The starting design is a nanobody that sits against the beta strands of its target, an HMA domain-containing protein from Flavobacteriia.

Target: MKTIVLIALLTVVGTAWGQKAPKTQTIVIHTSAECAECEERLESGLNFTKGVSFAELDLETRDVTIKYSTKKMTPEKLRSIINELGYDADGTKAKPEALEKLPSCCKPGGMEKHE

Starting nanobody: QVQLVESGGGPVEAGGSLRLSCAASGRIDSRYFMAWFRQAPGKEREFLSVLRWSRPTASIADSVKGRFTMSRDPAKITVYLQMNGLKPEDTAVYYCAATPPERGRIISDPGAYDDWGQGTQVTVSS

This is the structural model for those sequences.
């Protein structure tokens, strides 16, 4: 007589969908910001935004590194905030009205070199 | 592709310090992010710190802020993790990782990284 061992397949109910996101995440967003005045403006705008705990622009690469609360903020909202400050954000474009209000060094061609 | 070799792990008593090194070879440029992660037995890989290669400043995970610091040496193409006030809970395999960024990448996520070291074991005894 063969003993039938019922292998109960323990389904690990892993929540593949809706897996709990970390409370904070850090994203890099490429921007059009080119100057020290842009750095101050963009960093201030982001750091005073609810859900943002760190924002640092690297002028060489024009990337902003942002630490944010996943409960309060999303990458899409972050890009929108950057656009409203007058800068492109990854594949999204600055709001025209905000771009017009930028310091001259922050506008396209504003970092023009002089010989 | 970047090759990464961690070193500096080992046994240490609680309250002690270690400095981990991650030597990189291959093409690294100013765009690259370098990161430290760790994985304790039975746990998911945990983010510790990240810096952009062009910048000396690192973003540090809240869980280790004040005890761990990250730095780089461009001449040796090496990043470091200085670990102070070590606790038994810090026992893990420590990994170095590198990636050039793409738009919108979450660089605190292990899935963001293309290149990984083999890891170095840190064991903190009480």
């Amino acid at each position: 007589m063969k003993t039938i061992v019922l292998i109960a397949l323990l389904t690990v109910v892993g929540t593949a969908w809706g897996q709990k996101a970390p409370k904070t995440q850090t994203i890099v967003i490429h921007t059009s910001a080119e100057c020290a005045e842009c750095e101050e403006r963009l960093e201030s705008g982001l750091n005073f935004t609810k859900g943002v705990s760190f924002a640092e622009l690297d002028l060489e690469t024009r990337d902003v590194t942002i630490k944010y609360s996943t409960k309060k903020m999303t990458p899409e909202k972050l890009r929108s905030i950057i656009n409203e400050l007058g800068y492109d954000a990854d594949g999204t474009k600055a709001k025209p009205e905000a771009l017009e209000k930028l310091p001259s060094c922050c506008k396209p061609g504003g970092m023009e070199k002089h010989e | 592709q970047v090759q990464l070799v961690e070193s500096g792990g080992g046994p240490v008593e609680a309250g002690g310090s270690l400095r981990l090194s991650c030597a990189a070879s291959g093409r690294i440029d100013s765009r690259y992010f370098m990161a430290w992660f760790r994985q304790a037995p039975g746990k998911e890989r945990e983010f510790l710190s990240v810096l952009r290669w062009s910048r000396p400043t690192a973003s540090i995970a809240d869980s280790v802020k004040g005890r761990f610091t990250m730095s780089r040496d461009p001449a040796k193409i090496t990043v470091y993790l200085q670990m102070n006030g070590l606790k038994p809970e810090d026992t893990a395999v420590y990994y170095c990782a590198a990636t050039p960024p793409e738009r919108g990448r979450i660089i605190s996520d292990p899935g963001a990284y293309d290149d990984w070291g083999q890891g170095t074991q840190v064991t903190v005894s009480s």

Residues are numbered sequentially along each chain, not by an antibody scheme. The binder's CDR3 runs along a target strand, with backbone hydrogen bonds from Gly104 and Arg105 to target Val28 and from Ile107 to target Thr26. In CDR2, Arg52 forms a salt bridge with target Asp63, and Arg55 pairs with target Glu56 and Asp58. Framework Asp62 pairs with target Lys67.

All structures and binding changes here are computed, not measured in the lab. Each trial edits the parent, the best design so far, and only an improvement is carried forward.

## Trial 1: F33L

F33L, in CDR1, is predicted to diminish binding. The parent's Phe33 rests against target Val28, on the strand that CDR3 follows. The variant has no reliable pose, but the smaller, branched leucine probably covers this spot less well than a flat ring.

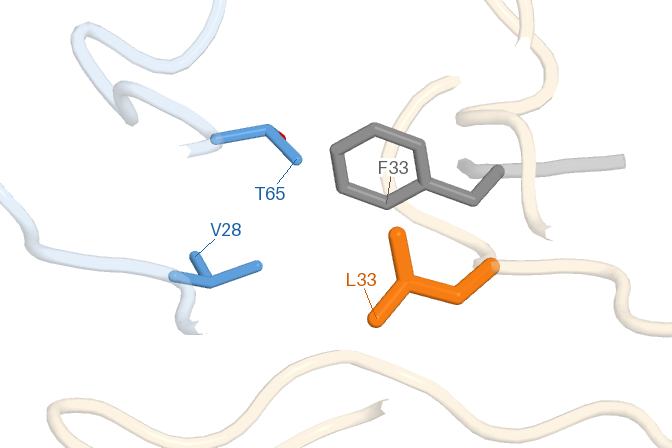
F33L beside target Val28 and Thr65, with the old side chain in gray, the new one in orange and target residues in blue. The close-ups each come from a single predicted structure, whose polar contacts are dashed; the text goes by what most predictions agree on, which may be fewer bonds.

## Trial 2: S108G

With S108G in CDR3, computed binding goes down. Ser108 hydrogen-bonds to the backbone of target Thr26, and glycine has no hydroxyl to do so. That loss, or a floppier loop, could be responsible, though the variant's placement is uncertain.

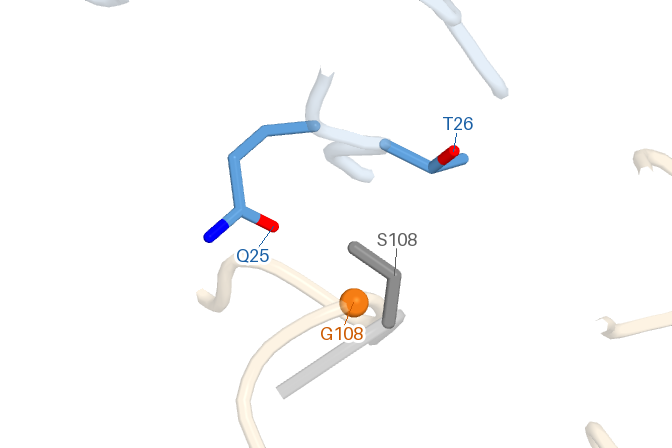
S108G near target Gln25 and Thr26.

## Trial 3: R52M

The CDR2 edit R52M is predicted to destabilize the complex. Arg52 lies against target Asp58, Thr61 and Asp63, forming a salt bridge with the last. Methionine's contacts cannot be assigned, but it offers length without charge, which likely suits this acidic patch poorly.

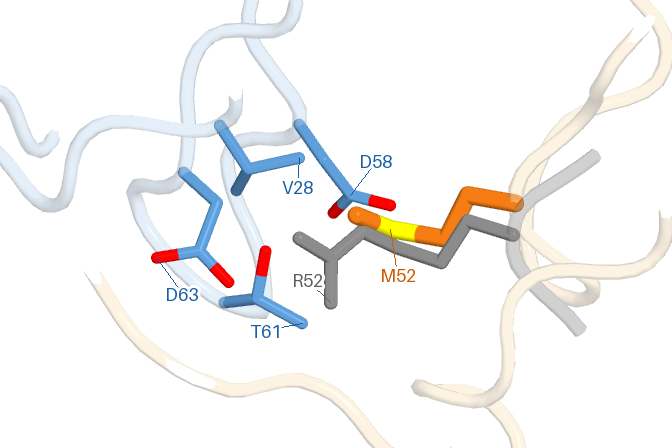
R52M among target Val28, Asp58, Thr61 and Asp63.

## Trial 4: S54I

S54I, also in CDR2, is predicted to be damaging. Ser54 only grazes target Asp58 and Glu60. No dependable pose emerges with isoleucine, whose greasy bulk may be unwelcome beside carboxylates that prefer water or polar partners.

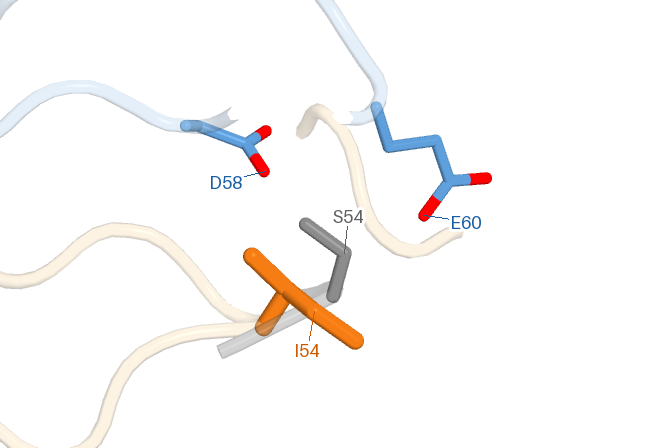
S54I next to target Asp58 and Glu60.

## Trial 5: S108W

S108W is predicted to diminish binding sharply. The serine hydroxyl that bonds to the backbone of target Thr26 gives way to a large ring system. Crowding where the chains run close together is a plausible cause, although the variant's arrangement remains unresolved.

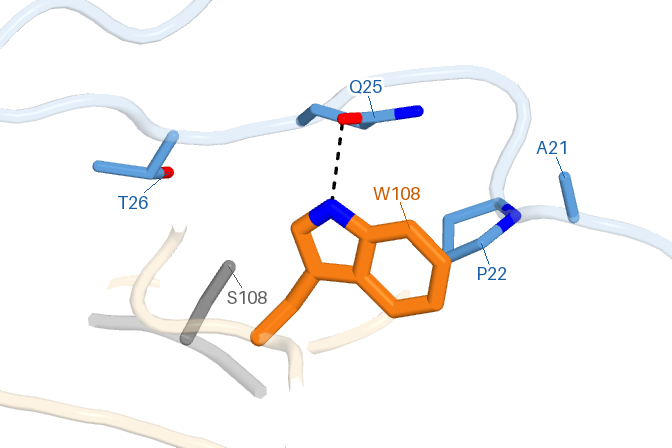
S108W with target Ala21, Pro22, Gln25 and Thr26.

## Trial 6: S30K

Computed binding goes down with S30K in CDR1. Ser30 just brushes Glu60 in a target loop, so a lysine could in principle find an opposite charge there. The variant cannot be placed with confidence, however, and the contacts do not explain the loss.

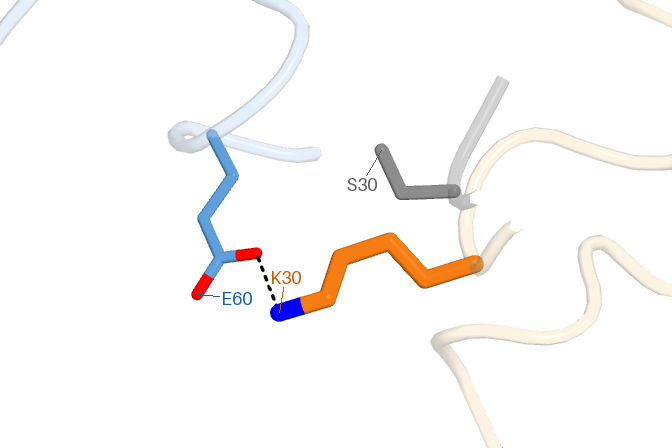
S30K near target Glu60.

## Trial 7: R52F

R52F is predicted to be damaging. Phenylalanine is bulky but cannot reproduce the arginine's salt bridge to target Asp63, and where it would settle is unclear. Together with the methionine result, this suggests that hydrophobic packing is no substitute for positive charge here.

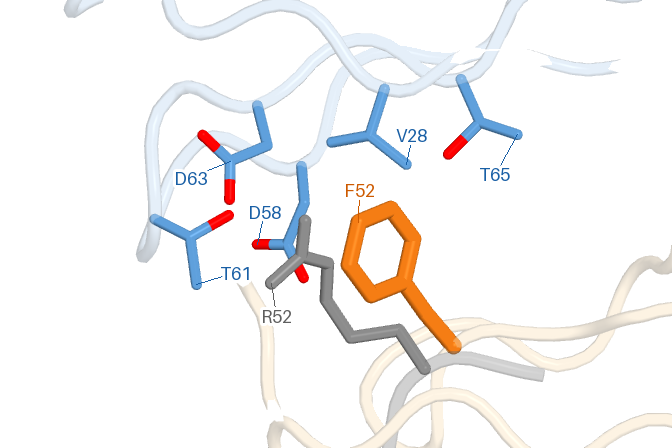
R52F amid target Val28, Asp58, Thr61, Asp63 and Thr65.

## Trial 8: I107A

I107A, in CDR3, is predicted to destabilize the complex severely. Ile107 both pairs with the backbone of target Thr26 and leans on that residue. Alanine could still make the backbone bond, yet no convincing pose results, so the larger side chain probably helps hold the pairing in place.

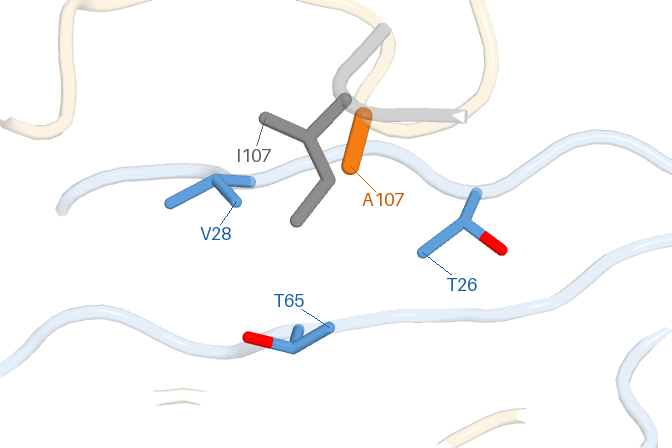
I107A alongside target Thr26, Val28 and Thr65.

## Trial 9: S30Y

S30Y is predicted to be tolerated, with binding about unchanged. Where serine skims target Glu60, tyrosine lies against the neighboring Thr61. This extra contact at the rim of the interface apparently adds little, and the parent keeps Ser30.

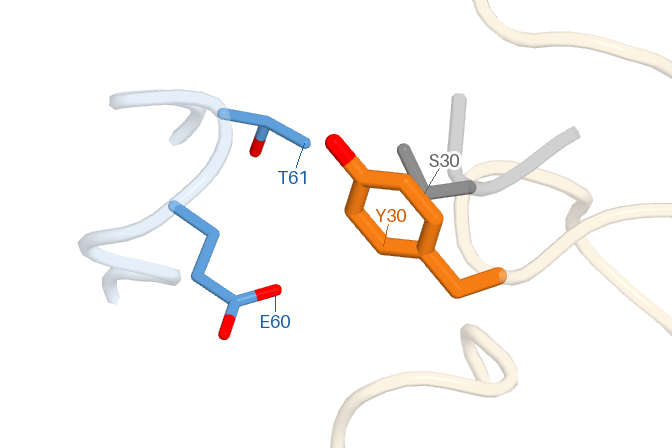
S30Y beside target Glu60 and Thr61.

## Trial 10: E102W

The CDR3 edit E102W is predicted to diminish binding. Glu102 makes only glancing contact with target Val28, and the variant has no trustworthy pose, so the contacts leave this result unexplained. A large hydrophobic residue might disturb the loop's own shape.

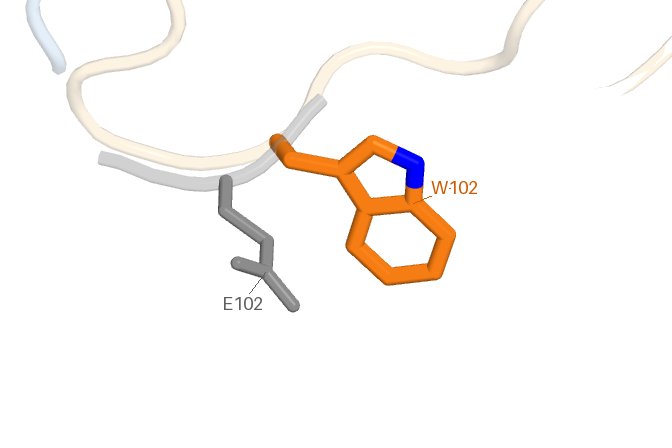
E102W, with no target residue close enough to be drawn.

## Trial 11: S108N

With S108N, computed binding goes down. Asparagine can form hydrogen bonds, but its longer side chain may not meet the backbone of target Thr26 as serine does. Its contacts are uncertain, though the glycine, tryptophan and asparagine results all fit a need for a small hydroxyl side chain.

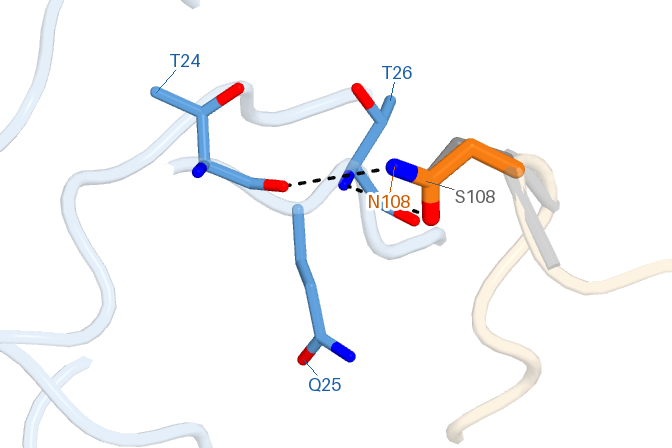
S108N near target Thr24, Gln25 and Thr26.

## Trial 12: I107S

I107S is predicted to be highly damaging. Serine lacks the hydrophobic bulk that isoleucine sets against target Thr26, and the variant finds no clear binding position. As with alanine, the likely lesson is that backbone pairing here needs side-chain support.

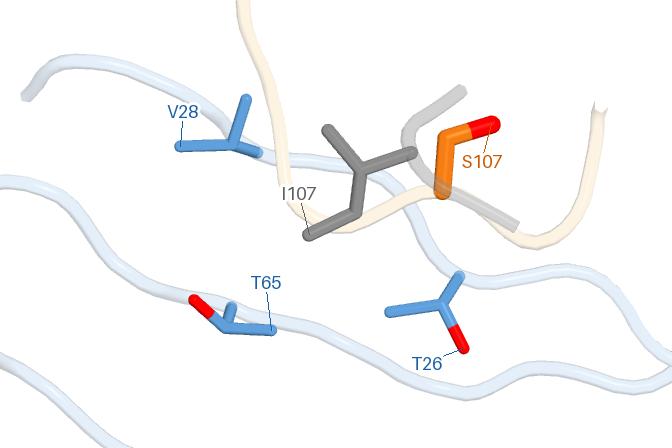
I107S laid onto the parent's pose, with target Thr26, Val28 and Thr65.

## Trial 13: S30E

S30E is predicted to destabilize the complex. Ser30 lies just within reach of target Glu60, and the glutamate's position is uncertain. Repulsion is a tempting explanation, but lysine also does worse while tyrosine is tolerated, so this site may simply prefer an uncharged residue. The parent is still the starting design.

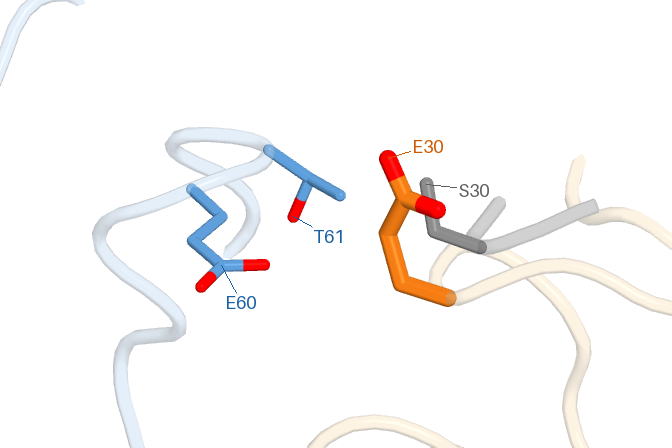
S30E next to target Glu60 and Thr61.

## Trial 14: R103P

R103P, in CDR3, is predicted to boost binding. Arg103 rests on Asp90 in a target loop, whereas proline sits against target His30, further along the strand that CDR3 follows. Proline also restricts the backbone, so both ring packing and a steadier loop may contribute. This variant becomes the parent.

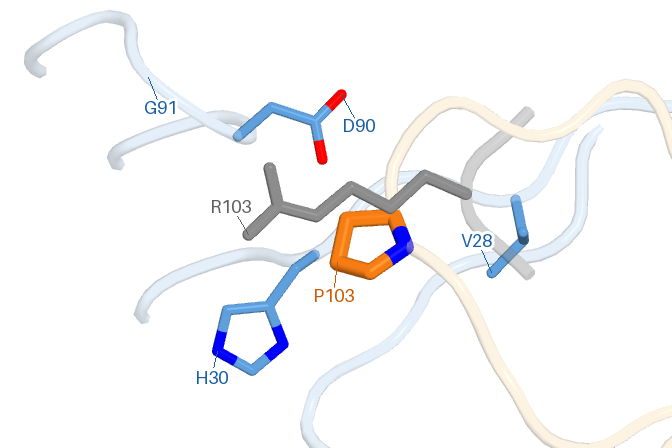
R103P with target Val28, His30, Asp90 and Gly91.

## Trial 15: R105T

With R105T in CDR3, computed binding goes up substantially. Threonine keeps the arginine's backbone hydrogen bond to target Val28, and the contacts change elsewhere. Binder Phe33 gains packing against target Thr65, and binder Arg52 gains a hydrogen bond to target Thr61, while binder Arg31 loses its contact with that threonine.

Beta-branched residues favor an extended backbone, so Thr105 may steady the strand pairing and let neighboring loops settle better. The edit joins R103P in the new parent.

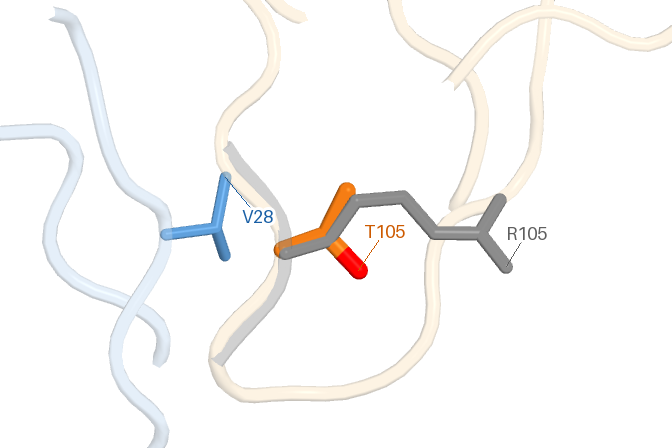
R105T beside target Val28.

## Trial 16: G104N

G104N, in CDR3, is predicted to diminish binding. Asparagine retains the backbone bond to target Val28 and adds a hydrogen bond to Arg79 in a target helix, but binder Arg55 no longer rests on target Asp58. Glycine's small size or backbone freedom may be worth more than the added bond. The parent keeps Gly104.

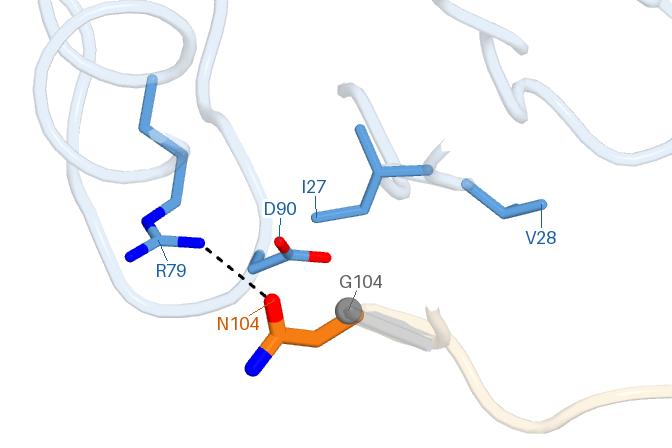
G104N among target Ile27, Val28, Arg79 and Asp90.

## Trial 17: F33Y

Computed binding holds about steady with F33Y. Tyrosine preserves the packing against target Val28 and Thr65 and adds a hydrogen bond to Thr65. Elsewhere, binder Arg52 gains a salt bridge with target Asp58, while binder Ser59 loses its hydrogen bond to target Thr26. Given the leucine result, the aromatic ring seems to be what matters. Phe33 stays.

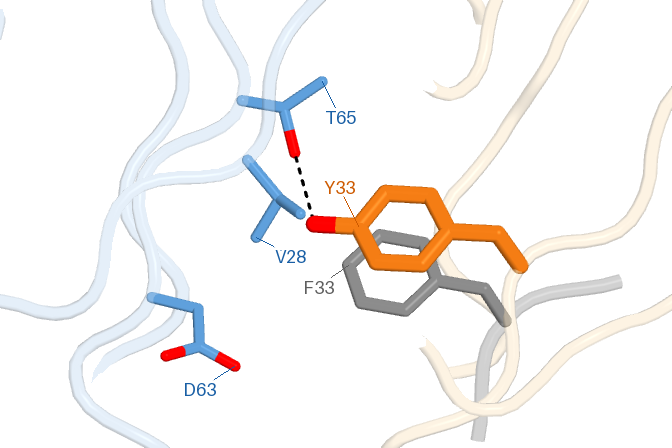
F33Y near target Val28, Asp63 and Thr65.

## Trial 18: T57S

The CDR2 edit T57S is predicted to be tolerated, with no clear gain or loss. Like threonine, serine touches target Phe54 and hydrogen-bonds to target Glu56, suggesting that the methyl group is dispensable. The parent retains Thr57.

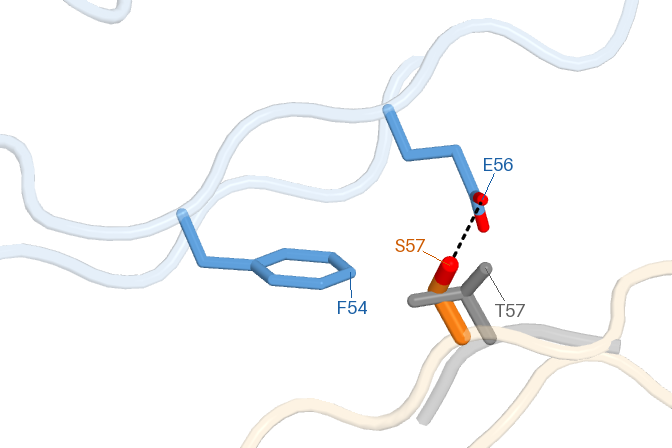
T57S alongside target Phe54 and Glu56.

## The final design and what the target wants

The best design carries R103P and R105T. It is predicted to bind far better than the start, and its interface is modelled with confidence.

Final nanobody: QVQLVESGGGPVEAGGSLRLSCAASGRIDSRYFMAWFRQAPGKEREFLSVLRWSRPTASIADSVKGRFTMSRDPAKITVYLQMNGLKPEDTAVYYCAATPPEPGTIISDPGAYDDWGQGTQVTVSS

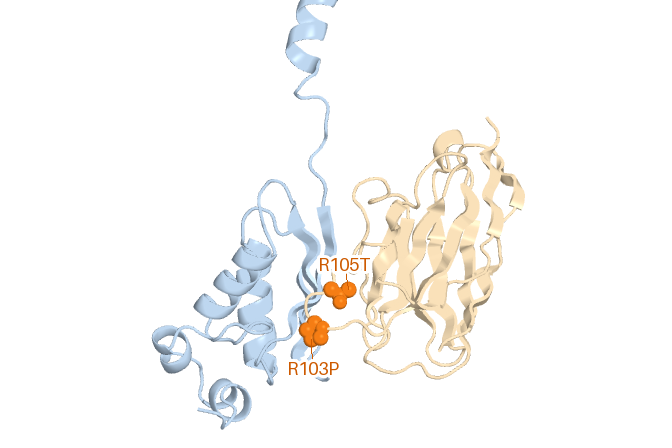
The whole final complex, with the target in pale blue, the binder in pale orange and the R103P and R105T side chains as orange spheres.

The predictions favor a CDR3 that pairs backbone to backbone with the target strand carrying Thr26 and Val28. In the binder, that means proline at 103 against target His30, glycine at 104, strand-friendly threonine at 105, a substantial hydrophobic side chain at 107 and a small serine at 108. Binder Ile106 lies on target Gln25 and Ile27, though no trial tests it.

Around that strand, they favor an aromatic ring at binder position 33, over target Val28 and Thr65, and a polar CDR2 facing the target's acidic patch. There, binder Arg52 and the untested Arg55 supply positive charge, Ser54 bonds to target Asp58, and either threonine or serine serves at 57.

The largest predicted losses come from shrinking binder Ile107 or putting tryptophan at 108. The predictions also disfavor hydrophobic replacements at binder positions 52, 54 and 102, and either charge at 30. An added hydrogen bond alone is no reason to keep an edit, as neither G104N nor F33Y improves computed binding.